# Tuning a minibinder against a YjbQ family protein

The target is a YjbQ family protein from Thermoprotei: MPNVLEIPMKGEYDVYDITHEISKYAKENNVQNGIIIVYSKDPLVRFITIEYDADLLLDFKKLLSEIAGDNRFLKASILSPSITIPVINGRLELGSFQQIVVLDLNEREGTRKICFLAVEY

The starting design is a 92-residue minibinder: VSSESLSGMSRRELERRLAEAEREYSRASSAIRQIIQAMLREDRRSSGSGSSEDRRRAAERRREFRAALRRYKQIRYAADELILELMQLLQN

Predicted structure:
């Protein structure tokens, strides 16, 4: 059953490193080997795997604008509404210096709902 | 933070230490997020005014933000390592 995390976010390209919360979810649910699915039903909440670094996130913001202009729904359409993270021996299978980042493309601040679902194998 | 001895601690002591480490992780994470938010907002503002003194001040603030990020990321990393070790000990 999915767990729901509520995150206050500011909109207008706010970014949140959710990696720790995913790790906690896996530990609390005793996921040793399997996957964690992270998703949101908010059409303007998206996910990327990237280093949580200001310069890189700024460059990514510029890239989105180059591809999609100023239309936030078009920006969202080329990004993933979900992300799947393997868990091996109780640890998230992420590359070096990689975090799971929530992007908030909504116009105004508010609380965003992020859902977790574990599938164990 | 791997220098602390956890040998001989009771389960209750390990749980207390885990809560402390998670609070430290959260404080460092909040600081990191605030700094990143500030750096993203400052870039938007600096595109408006172009004096060389203004650009020099913006560059100095950005260097200060980068230095603070490095320090807080080190703190967060150490807290995360401690959290992982404590969780493993508490599993058995």
């Amino acid at each position: 059953m999915p767990n729901v995390l509520e995150i206050p976010m500011k909109g207008e390209y706010d970014v949140y490193d959710i990696t720790h919360e995913i790790s906690k979810y896996a530990k609390e649910n005793n996921v040793q080997n399997g996957i964690i699915i992270v998703y949101s039903k908010d059409p303007l909440v998206r996910f990327i795997t990237i280093e949580y670094d200001a310069d890189l996130l700024l460059d990514f913001k510029k890239l989105l604008s180059e591809i999609a202009g100023d239309n936030r729904f078009l920006k969202a359409s080329i990004l993933s509404p979900s992300i799947t993270i393997p868990v091996i021996n109780g640890r998230l299978e992420l590359g070096s210096f990689q975090q799971i980042v929530v992007l908030d493309l909504n116009e105004r601040e508010g609380t965003r709902k992020i859902c977790f679902l574990a599938v164990e194998y | 933070v791997s220098s602390e001895s956890l040998s001989g601690m009771s389960r209750r002591e390990l749980e207390r230490r885990l809560a402390e480490a998670e609070r430290e992780y959260s404080r460092a994470s909040s600081a990191i997020r605030q700094i990143i938010q500030a750096m993203l907002r400052e870039d938007r503002r600096s595109s408006g005014s172009g004096s060389s003194e203004d650009r020099r001040r913006a560059a100095e603030r950005r260097r200060e933000f980068r230095a603070a990020l490095r320090r807080y990321k080190q703190i967060r990393y150490a807290a995360d390592e401690l959290i992982l070790e404590l969780m493993q000990l508490l599993q058995n």

The target's site spans strand and loop residues from Ile7 to Asp17, a helical face from His20 to Glu28, and a loop and helix from Tyr52 to Lys61. The binder meets it with two helices.

All structures and outcomes here are computed, not measured. Each trial mutates the running best, initially the starting design. Mutations always refer to the binder, and target residues are marked as such.

## 1. Q88D

Gln88, on helix 2, has no steady target contact. Does Q88D give the target a stronger partner than the running best?

Prediction: Yes, a stronger partner. Asp88 forms a salt bridge with target Lys27, and this pairing of opposite charges probably explains the gain. Q88D carries forward.

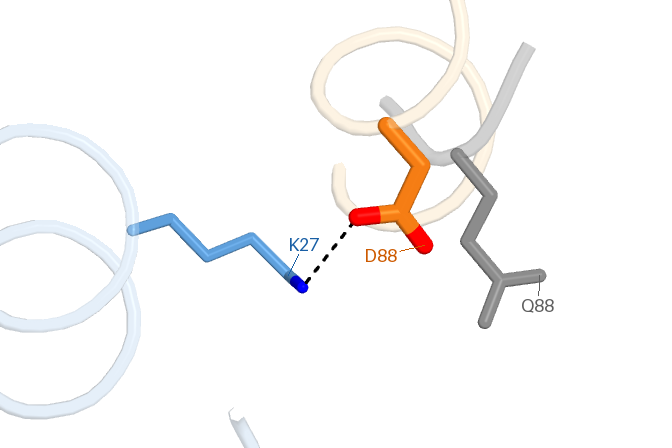
Q88D beside target Lys27, with the old side chain gray, the new one orange and target residues blue. These views use one predicted model apiece and draw its polar contacts as dashes; the text goes by what most predictions agree on, which may be fewer bonds.

## 2. R33F+Q37E

On helix 1, Arg33 engages the target's Pro8 backbone, Asp14 and Tyr16, while Gln37 hydrogen-bonds to target Lys10 and Asp14. Where does R33F+Q37E land relative to the running best?

Prediction: Far below it, with no reliable bound arrangement. Removing a positive charge and adding a negative one beside target Asp14 is a plausible cause.

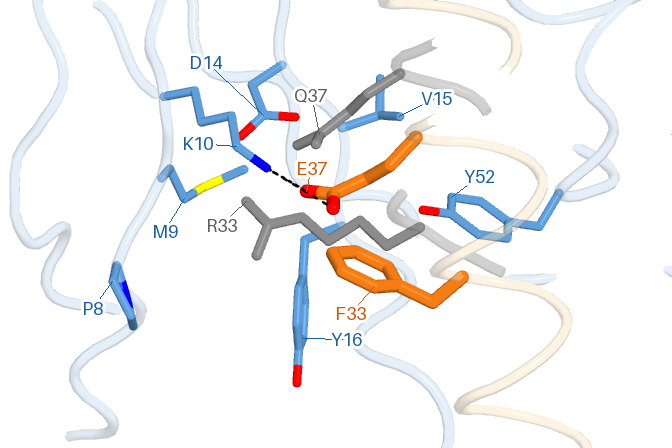
R33F+Q37E with target Pro8, Lys10, Asp14 and Tyr16.

## 3. Y25Q+R33Q+M87L

Tyr25 rests against target His20, Arg33 pairs with target Asp14, and Met87 lies against target Lys27. Which binds more strongly, Y25Q+R33Q+M87L or the running best?

Prediction: The running best. Gln25 and Leu87 keep those partners, but Gln33 switches to hydrogen bonds with the target's Val15 backbone and Tyr52. The lost salt bridge is a likely cost, though it isn't isolated.

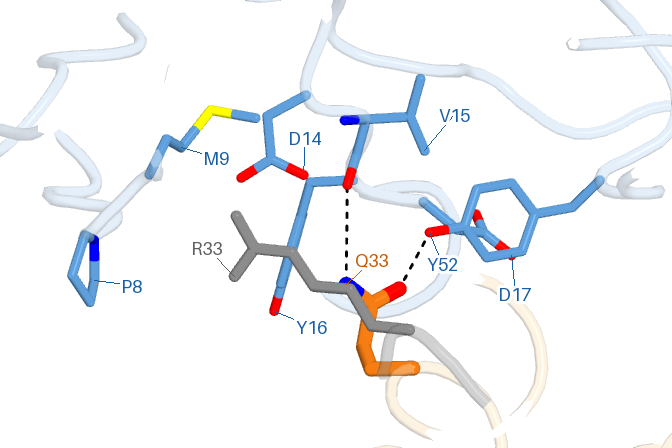
R33Q with target Pro8, Asp14, Val15, Tyr16 and Tyr52.

## 4. L40K+D80L

Leu40, on helix 1, nestles against target Tyr13 and Leu58. Asp80, on helix 2, hydrogen-bonds to target His20. Does L40K+D80L make a stronger partner?

Prediction: No, a far weaker one, and the model cannot place it confidently. Lysine brings charge to a hydrophobic patch, and leucine's side chain cannot hydrogen-bond. Either could be responsible.

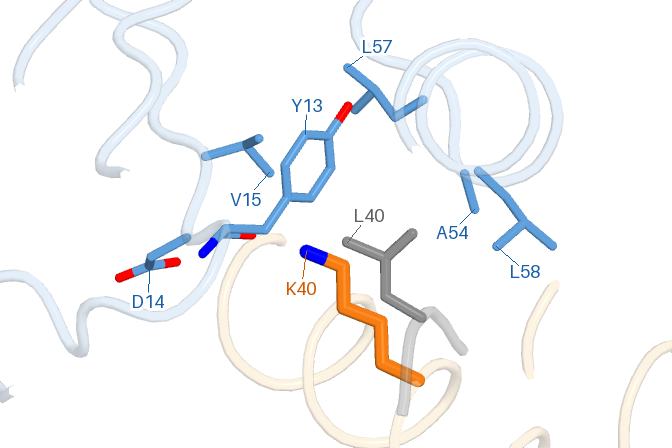
L40K overlaid on the earlier pose, near target Tyr13, Val15 and Leu58.

## 5. M39Y+M87D+Q91R

Met39 touches target Ala54. Met87 leans on target Lys27, whose backbone hydrogen-bonds to Gln91. Where does M39Y+M87D+Q91R land?

Prediction: Far below the running best, without a trustworthy pose. Tyrosine may crowd target Ala54, or the short, charged aspartate may be a poor substitute for methionine's nonpolar surface.

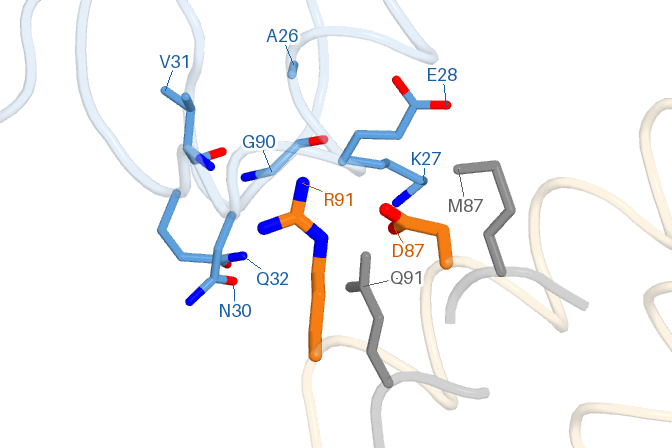
Q91R and M87D overlaid on the earlier pose, near target Lys27, Glu28 and Asn30.

## 6. D43V+D88N

Asp43 contacts target Leu58 and pairs with target Lys62, while Asp88 pairs with target Lys27. Which binds more strongly, D43V+D88N or the running best?

Prediction: The running best. Val43 still touches target Leu58, but both salt bridges disappear and Asn88 finds no lasting partner. Asparagine resembles aspartate in shape, so this fits the idea that charge matters at 88.

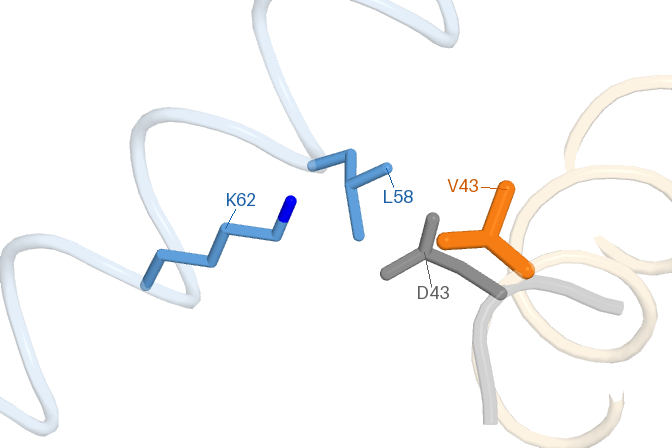
D43V with target Leu58 and Lys62.

## 7. D80S+E85D

Asp80 hydrogen-bonds to target His20, and Glu85 has no regular target contact. Is D80S+E85D a stronger partner for the target?

Prediction: Yes, a stronger one. Ser80 keeps the hydrogen bond and also packs against target His20, while Asp85 stays unengaged. Leu84 now reaches that histidine too, Tyr25 bonds to target Glu21, and Arg76 packs against target Asp17, although Ile36 leaves target Ala54. The small serine may let helix 2 settle closer. Both mutations carry forward.

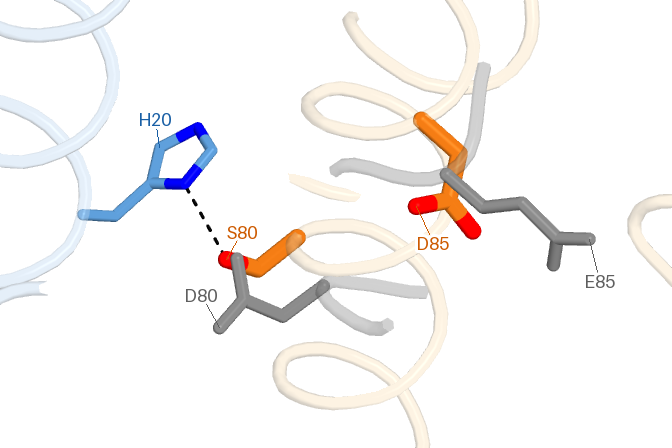
D80S+E85D with target His20.

## 8. L40M

Leu40 sits against target Tyr13, Leu57 and Leu58. Where does L40M land relative to the running best?

Prediction: On par. Met40 keeps target Tyr13 and Leu57 but loses Leu58. A similarly sized hydrophobic side chain seems to serve about as well. Leu40 stays.

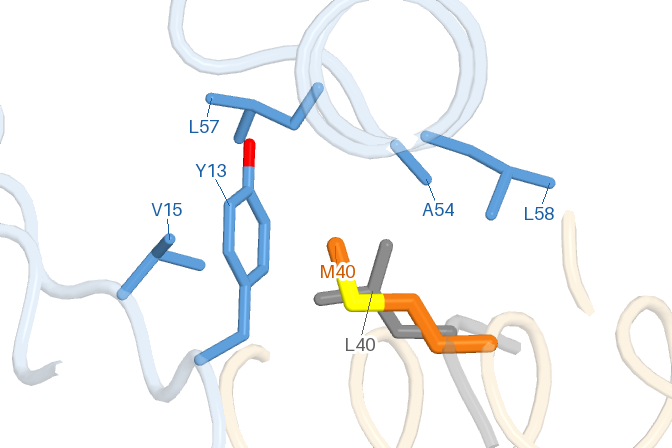
L40M with target Tyr13, Leu57 and Leu58.

## 9. L40N+K73Y+Q91S

Leu40 occupies the hydrophobic patch, while Lys73 and Gln91 hydrogen-bond to the backbones of target Tyr52 and Lys27, respectively. Which binds more strongly, L40N+K73Y+Q91S or the running best?

Prediction: The running best. Asn40 only grazes target Leu58 and Lys61, Ser91 disengages, and Tyr73 meets target Tyr52 and Gln99. The binder shifts, breaking hydrogen bonds from Arg33 to target Pro8 and from Gln37 to target Asp14. A small polar residue probably covers the patch poorly.

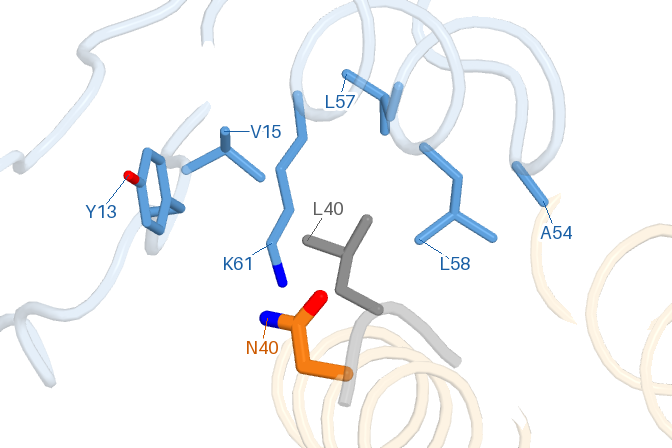
L40N with target Tyr13, Leu57, Leu58 and Lys61.

## 10. K73I+S80H+L84I

Lys73 bonds to the target's Tyr52 backbone, Ser80 meets target His20, and Leu84 lies across target His20, Ser23, Lys24 and Lys27. Does K73I+S80H+L84I make a stronger partner?

Prediction: No, a far weaker one, with no dependable docked position. Ile73 cannot make lysine's hydrogen bond, His80 adds bulk, and Ile84 branches closer to the backbone than leucine. Any of these might spoil the fit.

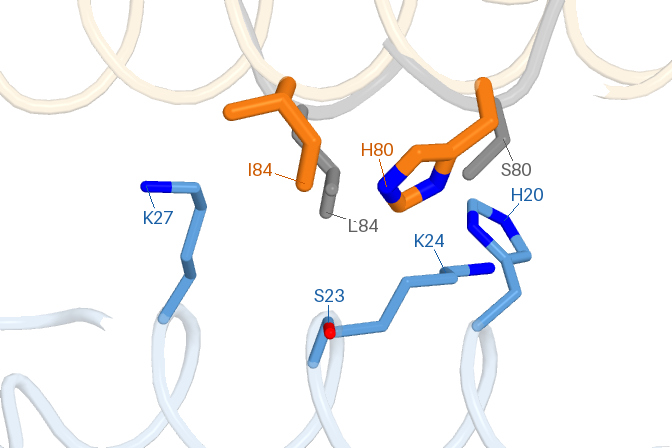
L84I and S80H overlaid on the earlier pose, near target His20, Ser23, Lys24 and Lys27.

## 11. R41W+R62K+R76V

Arg41 brushes target Lys10, while Arg62 and Arg76 form salt bridges with target Asp55 and Asp17, respectively. Arg76 also touches target Tyr52. Where does R41W+R62K+R76V land?

Prediction: Level with the running best, which stays. None of the new residues holds a target contact, and Tyr25 loses its bond to target Glu21. The contacts don't explain the tie, though exposed salt bridges often contribute little.

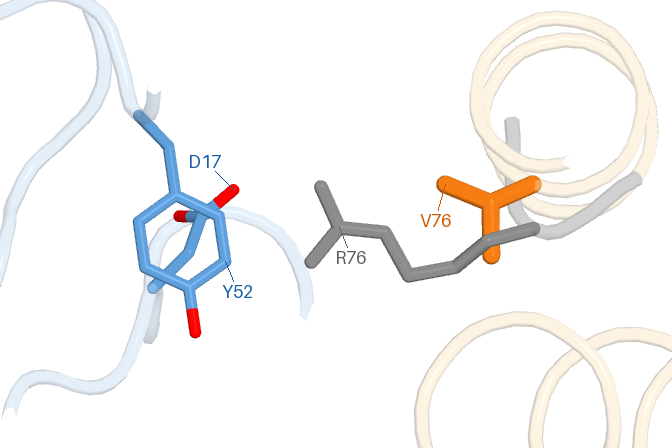
R76V with target Asp17 and Tyr52.

## 12. D43V+M87Q

Asp43 has no steady contact in the current design, whereas Met87 spans target Lys24, Lys27 and Glu28. Which binds more strongly, D43V+M87Q or the running best?

Prediction: The running best, by a wide margin. Val43 touches target Leu58, and Gln87 retains only target Lys27. The binder moves, gaining contacts with target Arg91 but separating Glu22 from target Lys24 and Leu40 from target Tyr13. Methionine may be needed to cover the nonpolar stems of those charged target side chains, although D43V could share the blame.

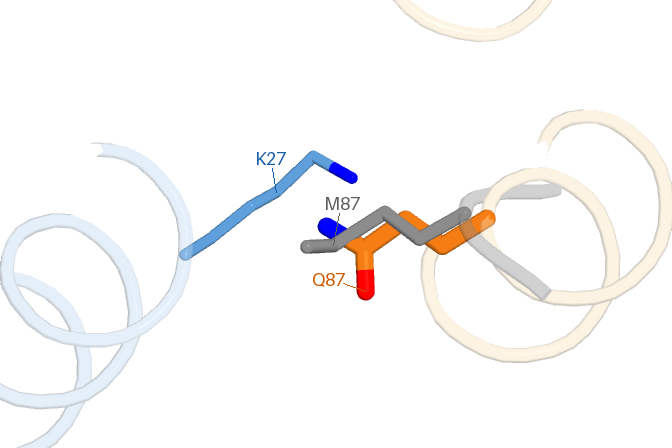
M87Q near target Lys27, with the old binder overlaid on the new pose.

## 13. Q91N

Gln91, near the binder's C-terminus, hydrogen-bonds to the backbone of target Lys27. Does Q91N give the target a stronger partner?

Prediction: No, an equivalent one. The shorter Asn91 hardly reaches that lysine, suggesting that this peripheral bond adds little. Gln91 stays.

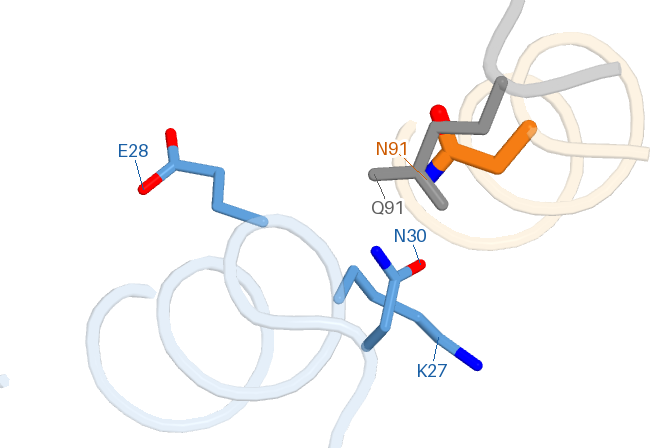
Q91N with target Lys27, Glu28 and Asn30.

## 14. R41A+K73E+L84Y

Arg41 skims target Lys10, Lys73 bonds to the target's Tyr52 backbone, and Leu84 packs along the target helix from His20 to Lys27. Where does R41A+K73E+L84Y land?

Prediction: Far below the running best. Ala41 makes no steady contact, and Glu73 scarcely meets target Tyr52. Tyr84 bonds to target Ser23 and touches target Lys27 and Arg91, but Ser80 loses its bond to target His20. The larger ring may displace helix 2, and glutamate cannot donate a hydrogen bond to a backbone carbonyl.

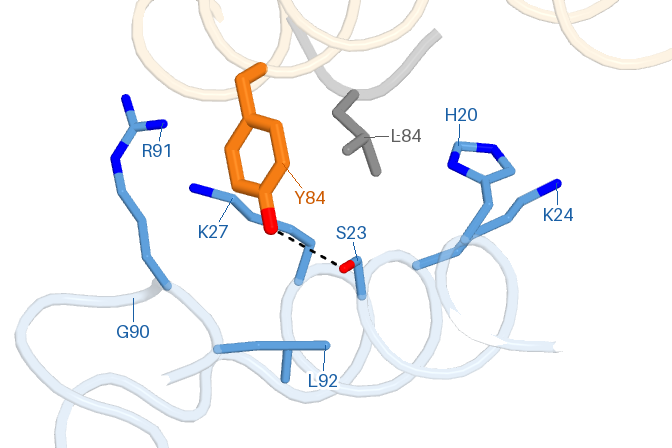
L84Y with target His20, Ser23, Lys24, Lys27 and Arg91.

## 15. Y25F+Q37R+L40F

Tyr25 contacts target His20 and Glu21, Gln37 hydrogen-bonds to target Asp14, and Leu40 touches target Tyr13, Leu57 and Leu58. Which binds more strongly, Y25F+Q37R+L40F or the running best?

Prediction: The variant appears stronger. Phe25 keeps target His20 while giving up the bond to Glu21. Arg37 forms a salt bridge with target Asp14 and lies along target Lys10, and Phe40 covers target Tyr13, Val15 and Leu58. Arg76 also gains a bond to target Tyr16. Charge pairing and fuller hydrophobic packing are plausible contributors, but neither is tested alone. All three mutations carry forward.

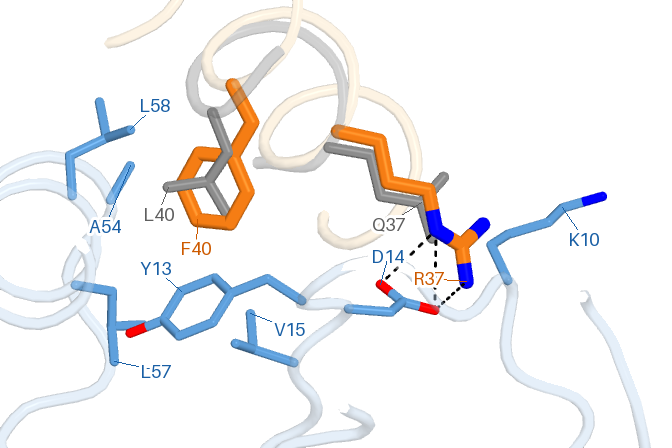
L40F and Q37R with target Lys10, Tyr13, Asp14, Val15 and Leu58.

## 16. R17A+D54E+Q91N

The binder's Arg17 and Asp54 have no steady target contacts, and Gln91 bonds to the target's Lys27 backbone. Is R17A+D54E+Q91N a stronger partner?

Prediction: No, an equivalent one. Ala17 and Glu54 remain unengaged, and Asn91 again just grazes target Lys27, consistent with minor roles for all three. The running best stays.

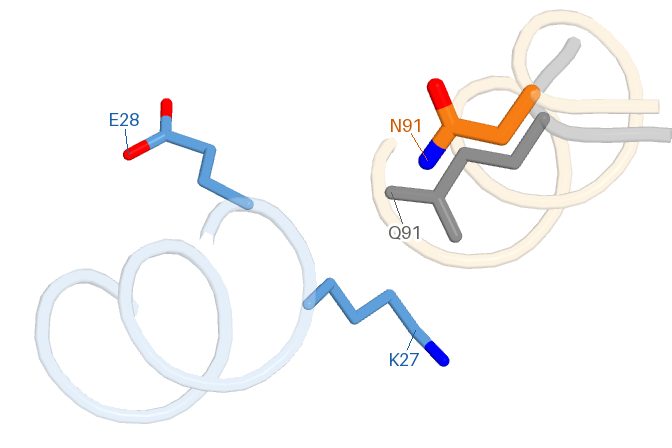
Q91N with target Lys27 and Glu28.

## 17. R37Y+F40V+R66Q

Arg37 and Arg66 pair with target Asp14 and Asp55, respectively, and Phe40 covers target Tyr13, Val15 and Leu58. Where does R37Y+F40V+R66Q land?

Prediction: Below the running best. Tyr37 rests on target Lys10 and Asp14 and bonds to the target's Gly11 backbone, while Gln66 hydrogen-bonds to target Asp55. Val40 contacts target Leu57 and Lys61 instead of phenylalanine's partners. These contacts probably fail to make up for the lost salt bridges and aromatic packing.

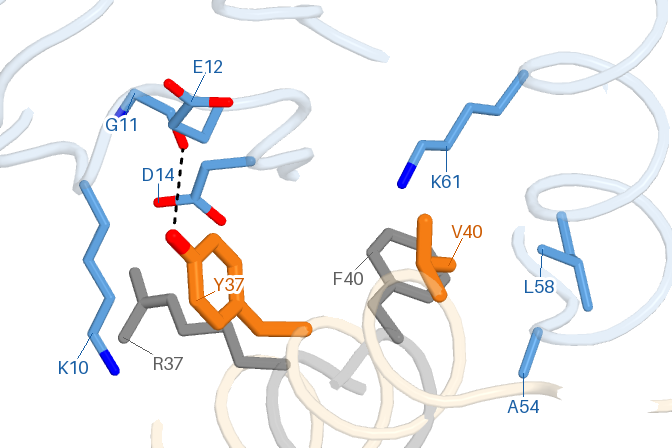
F40V and R37Y with target Lys10, Gly11, Asp14, Leu58 and Lys61.

## 18. R62Y+E81Q

Arg62 now only brushes target Asp55 and Leu58, and Glu81 has no regular partner on the target. Which binds more strongly, R62Y+E81Q or the running best?

Prediction: Neither; they look equivalent. Tyr62 is just as marginal and Gln81 stays unengaged, which likely explains the tie. Neither mutation is kept.

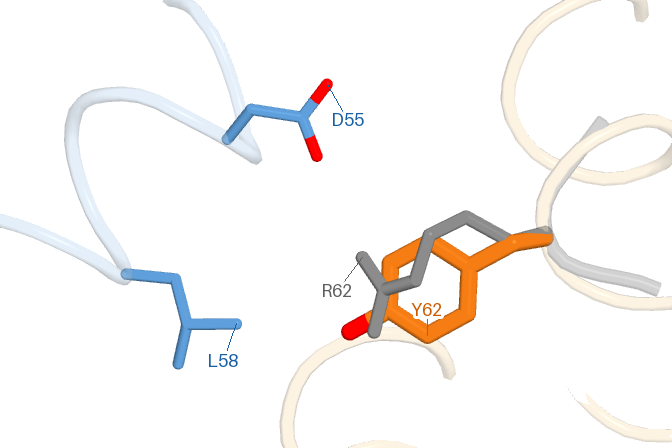
R62Y with target Asp55 and Leu58.

## The overall best

The design from trial 15, carrying Y25F+Q37R+L40F+D80S+E85D+Q88D, is predicted to bind far better than the start, with a confidently modelled interface.

Its sequence is: VSSESLSGMSRRELERRLAEAEREFSRASSAIRQIIRAMFREDRRSSGSGSSEDRRRAAERRREFRAALRRYKQIRYAASELILDLMDLLQN

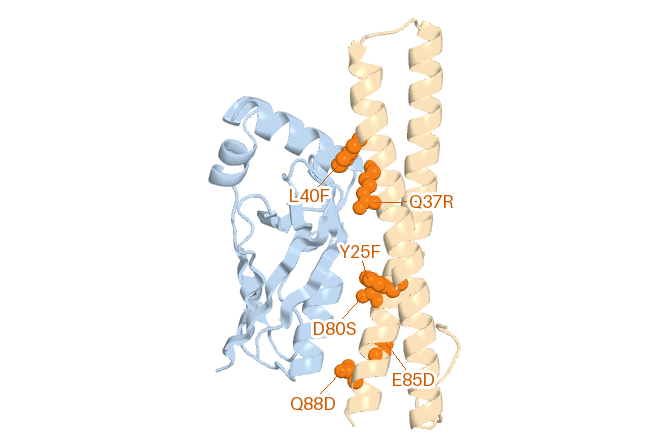
The final complex, with the target pale blue, the binder pale orange and side chains that differ from the start as orange spheres.

## What this target wants from a binder

On helix 1, the predictions favor arginines at 33 and 37 facing target Asp14, and a sizeable hydrophobic residue at 40 for the patch around target Tyr13 and Leu58. The best design has phenylalanine there, and leucine and methionine perform alike. Phe25 packs against target His20, while Ile32 and Ile36, never varied, cover target Tyr52.

On helix 2, they favor a small hydrogen-bonding residue at 80 beside target His20, Leu84 and Met87 along the target helix, and aspartate at 88 opposite target Lys27. Lys73, bonded to the target's Tyr52 backbone, also looks worth keeping. Positions 17, 41, 54, 62, 76, 81 and 91 tolerate the changes seen in the tied variants.

The predictions disfavor polar, charged or small residues at 40, an acid at 37, bulk at 80, and the replacements tried for Arg33, Lys73, Leu84 and Met87. These warnings come from combined mutations, so they are inferences. Only Q88D shows a predicted gain on its own.